Side-chain swaps in a minibinder for an autophagy-related protein

The target is an autophagy-related protein from Pentapetalae.

Target sequence: MLERRQAEATRIREKYPDRIPVIVEKAERSDIPDIDKKKYLVPADLTVGQFVYVVRKRIKLSAEKAIFIFVKNILPPTAAMMSAIYEENKDEDGFLYMTYSGENTFGSF

Starting binder: NQEARENIEDRKDMAEQGREYIPAAKKNLAEAKARAKRNGYTKKDVARVAQAKRQLKNLKISTKRYHRNYKKELAQYKREAAAQ

Predicted complex (target, then binder):
Amino acid sequence: MLERRQAEATRIREKYPDRIPVIVEKAERSDIPDIDKKKYLVPADLTVGQFVYVVRKRIKLSAEKAIFIFVKNILPPTAAMMSAIYEENKDEDGFLYMTYSGENTFGSF
Amino acid sequence: NQEARENIEDRKDMAEQGREYIPAAKKNLAEAKARAKRNGYTKKDVARVAQAKRQLKNLKISTKRYHRNYKKELAQYKREAAAQ
Repeated sequence: MLERRQAEATRIREKYPDRIPVIVEKAERSDIPDIDKKKYLVPADLTVGQFVYVVRKRIKLSAEKAIFIFVKNILPPTAAMMSAIYEENKDEDGFLYMTYSGENTFGSF
Repeated sequence: NQEARENIEDRKDMAEQGREYIPAAKKNLAEAKARAKRNGYTKKDVARVAQAKRQLKNLKISTKRYHRNYKKELAQYKREAAAQ
């Protein structure tokens, strides 16, 4: 429920102000492997590119396969700080939602 | 009781995920050093290496702290459970 997620995000931000709460989900129609842990407490000074590396390692993706991580269906800049992405894109429940896919889907209908 | 369980899960997440972030920070530092060497150690490149070193150091410190906190809270939780 929204209120429960809001309380959780608030608690995390108060206890761990150097971390941001992120939920990572697989895009529905991608063949890319599922991720076994969806909730991440990400260091605020991590870049998007560093976080993509973390997700890639977590799903054990083969070196030749591509991964794309989207925020609100847009590819964020890899050099952007996760804290900046969070402040601009956090949901009303206090979590940042990211979707990963093996394809760049914003032109592939 | 529910609060104690949530605190343990947060501590576990902080400790485990730190081990995943440290490799990313090591890779970033290695890349920053390689770039600095290729470019002849420009002021910008030296600053990027210093920033990457600081990021890695801070991650190691915080991960160790969170791991210690997890061990303490888990031990307390088990002690209380055994006393029932």

All structures and binding changes here are computed predictions, which only experiments could confirm.

1. Problem: In the binder's first helix, D10 forms a salt bridge with target R11, while Y21 hydrogen-bonds to the target's L41 backbone and lies against L41, V42, P43, L46 and V54. What does D10A/Y21N do? Solution: Computed binding goes down sharply, and the starting design remains the baseline. No reliable pose emerges. Losing the aromatic ring from a hydrophobic surface is a plausible cause, but this step cannot separate the swaps.

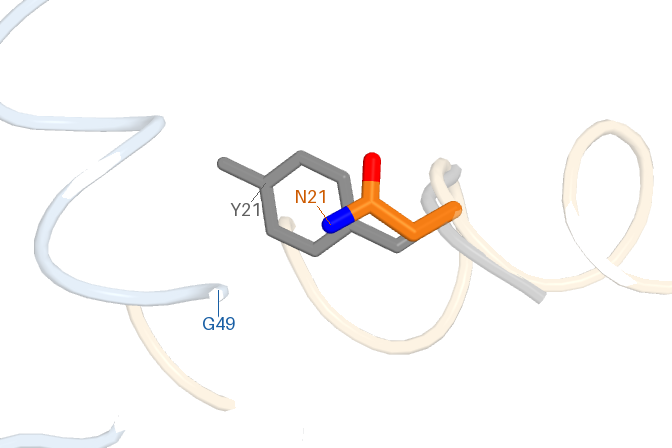
Y21N near target G49, with the old binder overlaid on the new pose; old side chains are gray, new ones orange and target residues blue. Here and below, any dashes link polar atoms that lie close in one sampled model; a bond that most other predictions lack is treated as absent in the text.

2. Problem: On the same helix, binder D13 pairs with target K37, and binder A24 rests against target Q50 and Y53. How does D13A/A24D fare? Solution: Computed binding goes down, so neither swap is kept. A13 only grazes target L41, while D24 meets target Y53 and V54 and pairs with K57. That new salt bridge may not repay the losses, which include binder Y21's hydrogen bond.

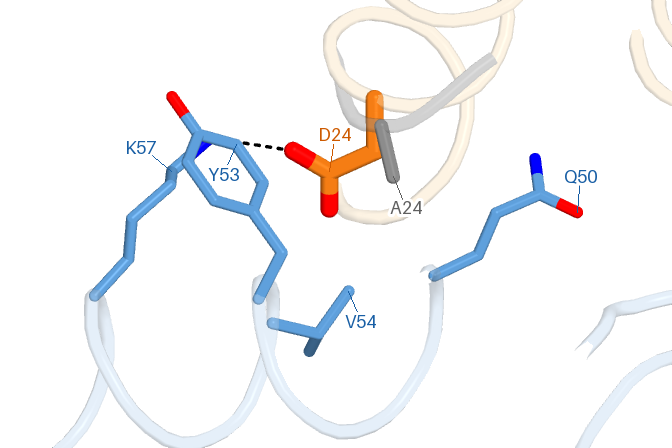
A24D with target Q50, Y53, V54 and K57.

3. Problem: Binder R11, in the first helix, hydrogen-bonds to target Y16. What follows from R11L? Solution: Computed binding goes far down, and the baseline stands. Leucine cannot make that bond, but without a dependable pose the cause is uncertain.

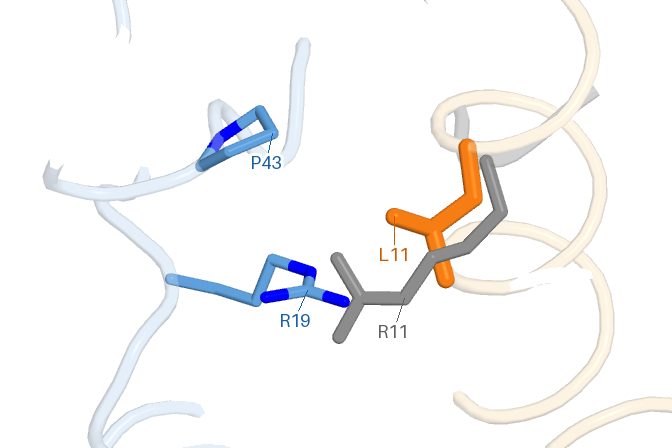
R11L near target R19 and P43, with the old binder overlaid on the new pose.

4. Problem: Midway along the first helix, binder Q17 hydrogen-bonds to the target backbone at K39 and L41 and touches Y40. What happens with Q17V? Solution: Computed binding goes down, and the swap is dropped. The binder cannot be placed with confidence, probably because valine's side chain offers no hydrogen bonds to that target strand.

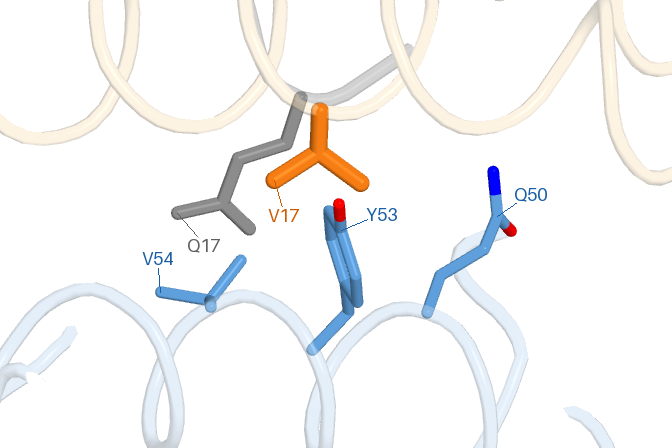
Q17V near target Q50, Y53 and V54, with the old binder overlaid on the new pose.

5. Problem: Binder E9, in the first helix, has no lasting target contact. Does E9Q matter? Solution: Computed binding goes up, making this the baseline. Q9 also lacks a steady partner, but binder E3 gains a salt bridge with target K15, and binder D10 reaches target I12. Any benefit from removing the charge seems indirect.

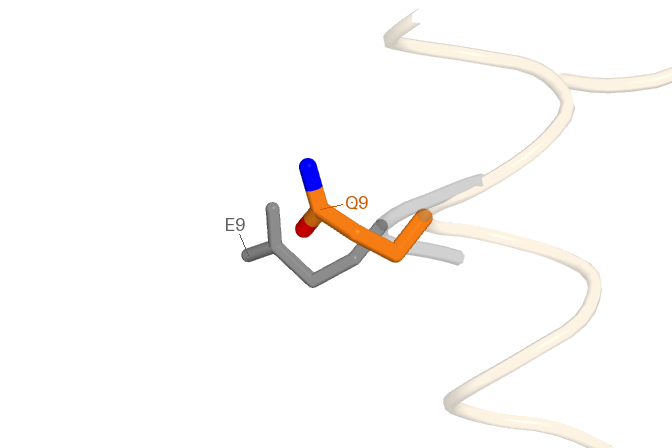
E9Q, with no target residue near enough to draw.

6. Problem: Binder N7, in the first helix, hydrogen-bonds to target K15, while binder N69, in the second, has no stable contact. What does N7D/N69Q do? Solution: Computed binding goes up, and both swaps carry forward. D7 forms salt bridges with target R11 and K15, while Q69 stays unengaged. Binder D10 gains target K39 and L41 but leaves Y16, and binder E3 loses its bridge. An acid beside two basic residues is the likely benefit, though neither swap is tested alone.

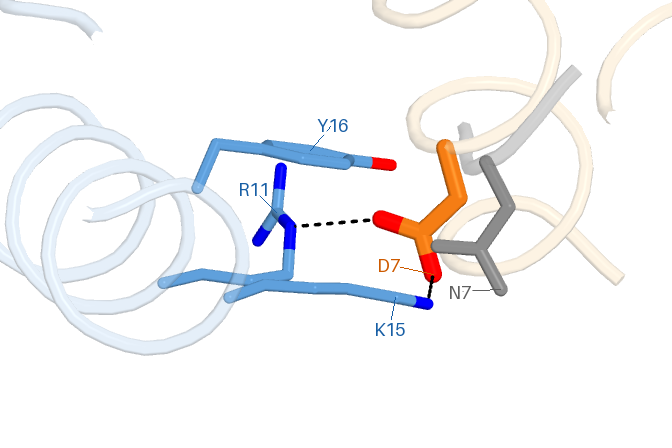
N7D with target R11, K15 and Y16.

7. Problem: Binder R11 now touches and hydrogen-bonds to target Y16, close to the positive target K15. What does R11L do on this baseline? Solution: Computed binding goes up, and L11 joins the baseline. Leucine lies against target Y16, and binder Y66 adds contact with target D18. Relief of charge repulsion may help. The contrast with step 3 suggests that leucine needs support from the intervening swaps.

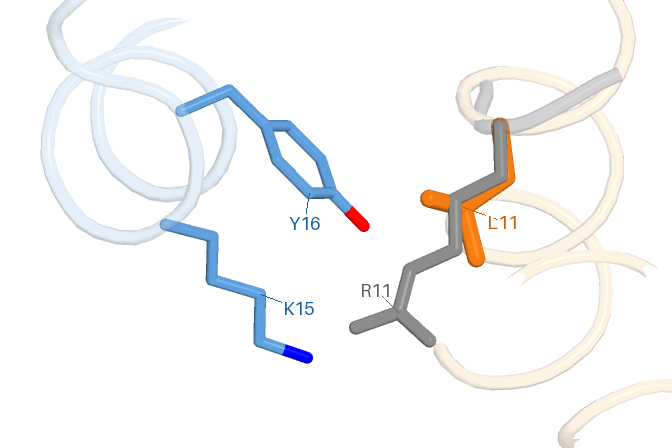
R11L with target K15 and Y16.

8. Problem: Binder Q17 still bonds to the backbone of target K39 and L41. How does Q17S fare? Solution: Computed binding goes down steeply, leaving the baseline in place. The binder adopts another pose, where S17 hydrogen-bonds to target Q50 and touches Y53. Serine is polar but probably too short to reproduce glutamine's two bonds.

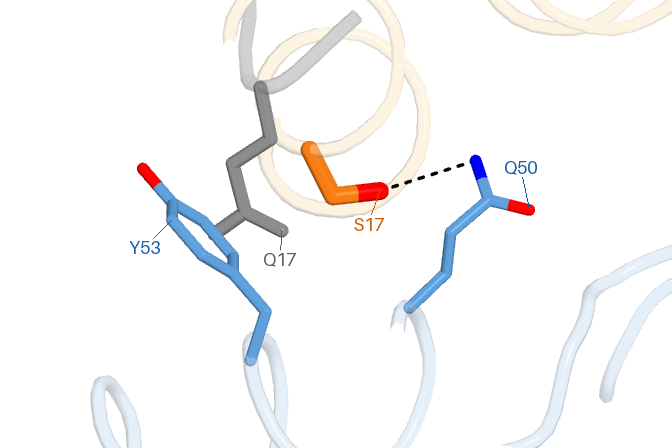
Q17S near target Q50 and Y53, with the old binder overlaid on the new pose.

9. Problem: In the binder's first helix, Q2 has no steady partner and A25 just brushes target Q50. What comes of Q2D/A25H? Solution: The pair sends computed binding far down and is discarded. D2 stays unengaged, while H25 hydrogen-bonds to target D45 and touches L46. Binder Y21 and Q55 lose their bonds to the target backbone. Histidine's bulk may displace them, though D2 could contribute.

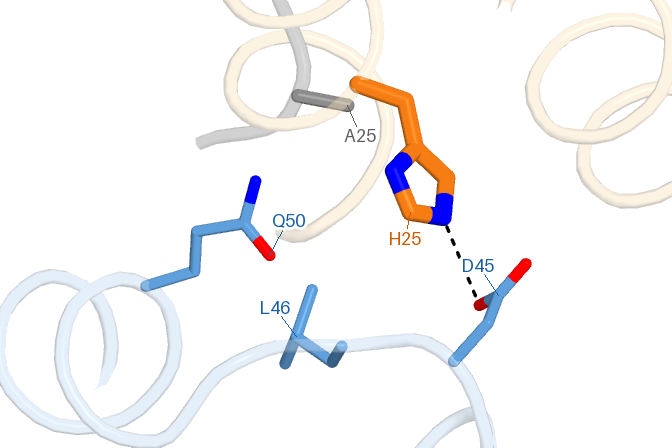
A25H with target D45, L46 and Q50.

10. Problem: Binder D7 pairs with target R11 and K15, and binder M14, two turns along, nestles against target Y16, R19 and L41. What does D7V/M14K do? Solution: Computed binding goes down sharply, so the baseline holds. V7 hardly reaches target K15, while K14 keeps methionine's neighbours and adds a backbone hydrogen bond with target R19. The lost salt bridges, a charge in a partly hydrophobic site, or both may be responsible.

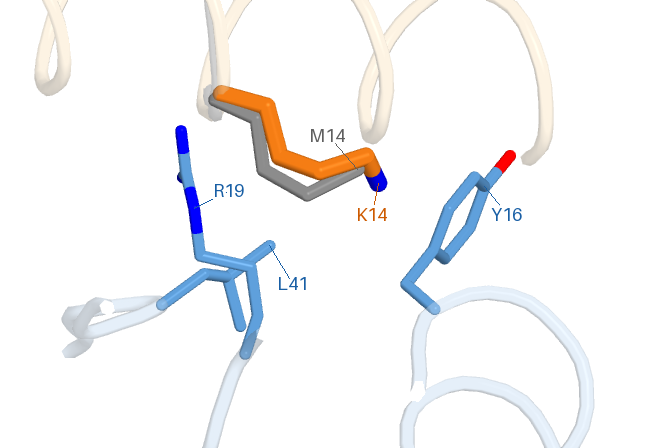
M14K with target Y16, R19 and L41.

11. Problem: Binder D10 touches target I12 and L41 and pairs with K39, but lies near the target's negative E8. What is the effect of D10S? Solution: Computed binding stays about level, and D10 is retained. S10 only skims target I12, Y16 and L41. Lost attraction and relieved repulsion may roughly cancel.

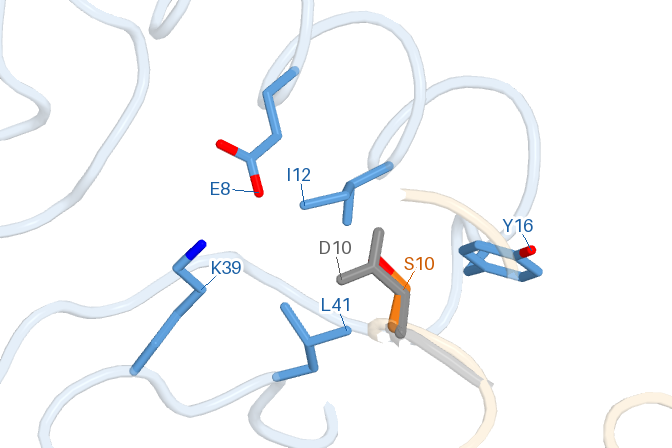
D10S with target E8, I12, Y16, K39 and L41.

12. Problem: Binder D10 pairs with target K39, while binder Q17 bonds to the backbone of that strand. How does D10F/Q17L fare? Solution: Computed binding goes down a long way, and neither swap stays. F10 contacts target E8, I12, Y16 and L41, and L17 contacts target K37 and Y40. Hydrophobic contact apparently cannot replace the polar bonds. Earlier steps point toward position 17, without clearing F10.

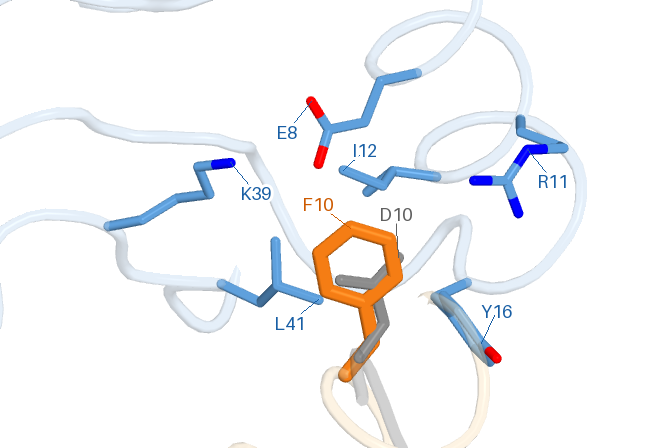
D10F with target E8, R11, I12, Y16, K39 and L41.

13. Problem: Binder Q9 makes only glancing contact with target K37. What does Q9K change? Solution: Computed binding is essentially unchanged, and the baseline keeps Q9. K9 sits near the like charge of target K37, and binder Y21 loses touch with target V42. This peripheral position may give lysine room to limit the repulsion.

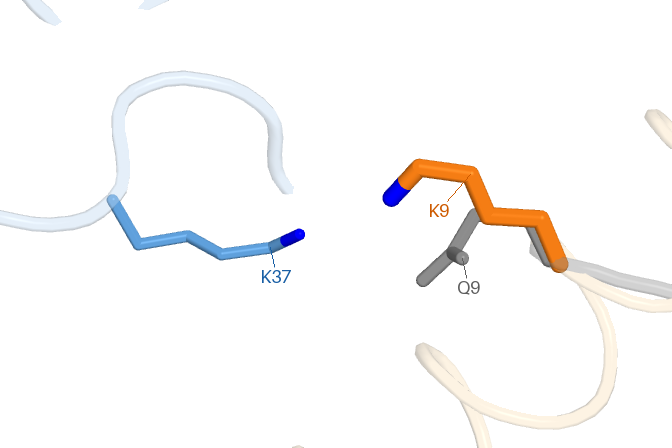
Q9K with target K37.

14. Problem: Binder E20, in the first helix, forms a salt bridge with target R58. What happens with E20A? Solution: Computed binding holds roughly steady, and the swap is not adopted. A20 rests on target V54. That contact and alanine's preference for helices may offset the missing bridge.

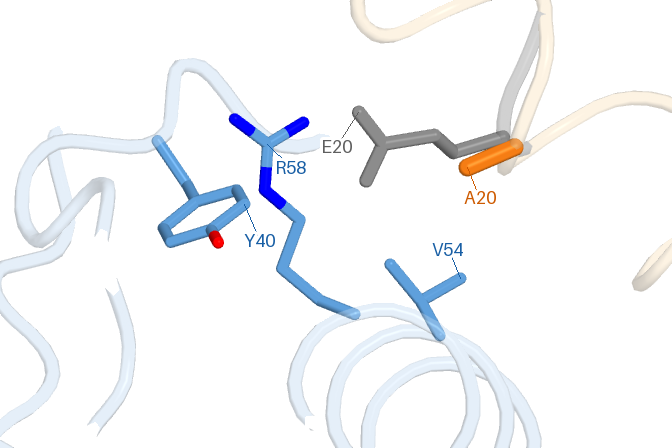
E20A with target Y40, V54 and R58.

15. Problem: Binder Q17 contacts target K39, Y40 and L41. What does Q17V do on the present baseline? Solution: Computed binding goes down heavily, so glutamine stays. The pose changes, placing V17 against target Y53 and V54. As with serine and leucine, the missing backbone bonds are the likely cause.

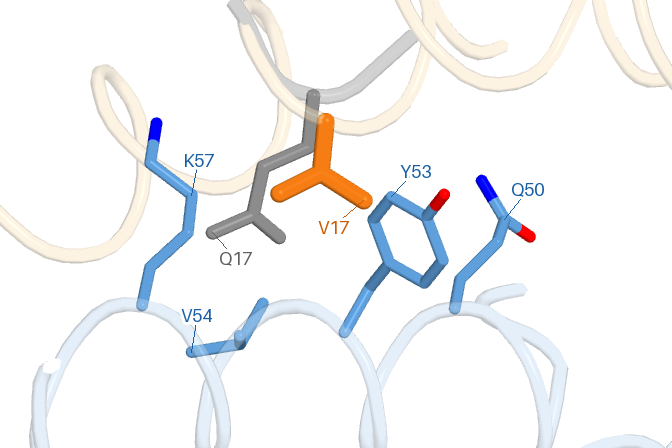
Q17V near target Q50, Y53, V54 and K57, with the old binder overlaid on the new pose.

16. Problem: Binder Y21 bonds to the target's L41 backbone and covers V42, P43, L46 and V54. What follows from Y21E? Solution: This swap takes computed binding far down and is set aside. No trustworthy pose is found. Glutamate probably suits this hydrophobic patch poorly, and step 1 also fits a need for the ring.

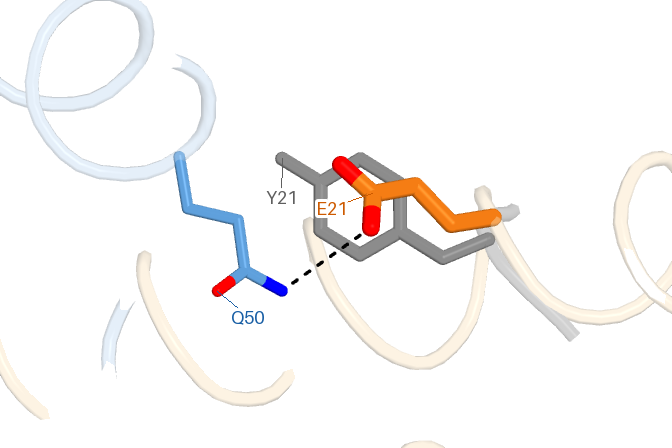
Y21E near target Q50, with the old binder overlaid on the new pose.

17. Problem: Binder E20 pairs with target R58, and binder A24 touches target Y53. How does E20D/A24D fare? Solution: Computed binding goes down, and the baseline is unchanged. Both partners remain and D20 adds target V54, but binder Y21 loses its hydrogen bond and binder K27 leaves target Y53. Step 2 shares A24D and the lost bond, suggesting that aspartate fits poorly there, although neither step isolates it.

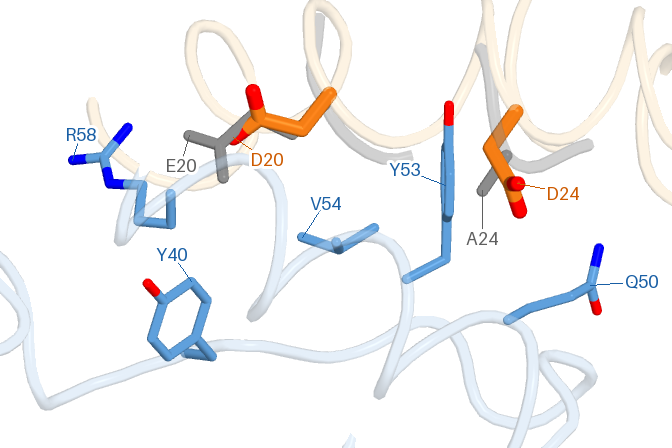
E20D/A24D with target Y40, Q50, Y53, V54 and R58.

18. Problem: Near the binder's N-terminus, E3 leans on target R11. What does E3D do? Solution: Computed binding stays about the same, and E3 remains. D3 keeps the contact and adds a salt bridge to target R11, while binder E6 approaches the like-charged target E8. The two effects may balance.

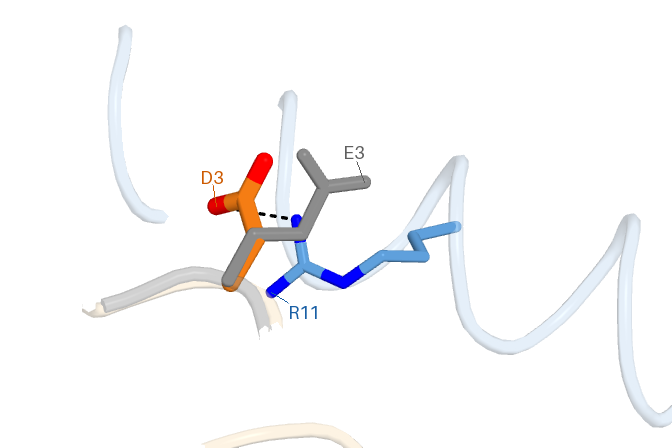
E3D with target R11.

19. Problem: Binder E20 bridges to target R58 from within the first helix. What comes of E20P? Solution: Computed binding goes down sharply, and the baseline stands. P20 touches target V54, as the tolerated alanine does, so contacts do not explain the difference. Proline probably distorts the helix carrying binder Q17 and Y21.

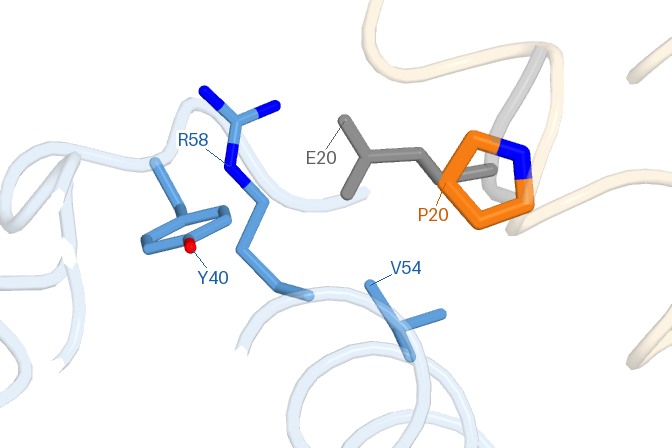
E20P with target Y40, V54 and R58.

The best design is the baseline from step 7, carrying N7D/E9Q/R11L/N69Q. Its computed binding is far above the start's, and its interface is predicted with confidence.

Final binder: NQEAREDIQDLKDMAEQGREYIPAAKKNLAEAKARAKRNGYTKKDVARVAQAKRQLKNLKISTKRYHRQYKKELAQYKREAAAQ

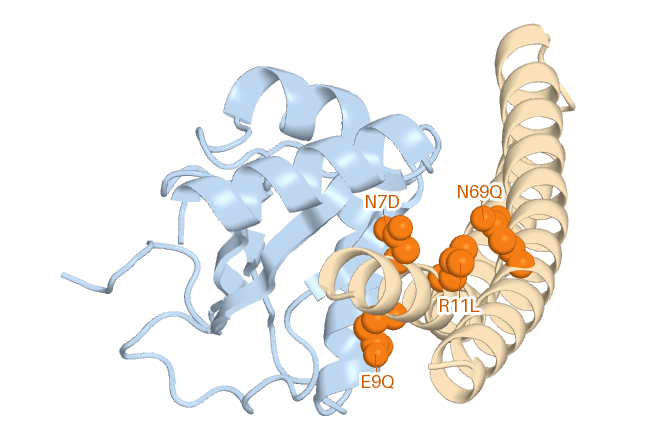
The final complex, with the target pale blue, the binder pale orange and side chains that differ from the start as orange spheres.

The predictions favor a binder anchored by Q17 and Y21. Glutamine supplies an amide for the target backbone at K39 and L41, while tyrosine bonds to the same strand and covers the adjoining hydrophobic patch. The binder's second helix adds contacts through Q55, L59, S62 and Y66, none of them varied here.

Along the first helix, the favored design has an acid at position 7 facing target R11 and K15, methionine at 14, and small side chains at 24 and 25, although this evidence comes from paired swaps. Glutamine or lysine is preferred to glutamate at 9. Leucine at 11 suits target Y16, but is favored only with the other retained swaps present.

Binder positions 3, 10 and 20 tolerate aspartate, serine and alanine respectively, so an individual salt bridge need not improve predicted binding. The predictions argue against replacing binder Q17 or Y21, putting proline at 20, or gaining new contacts at the expense of hydrogen bonds to the target backbone.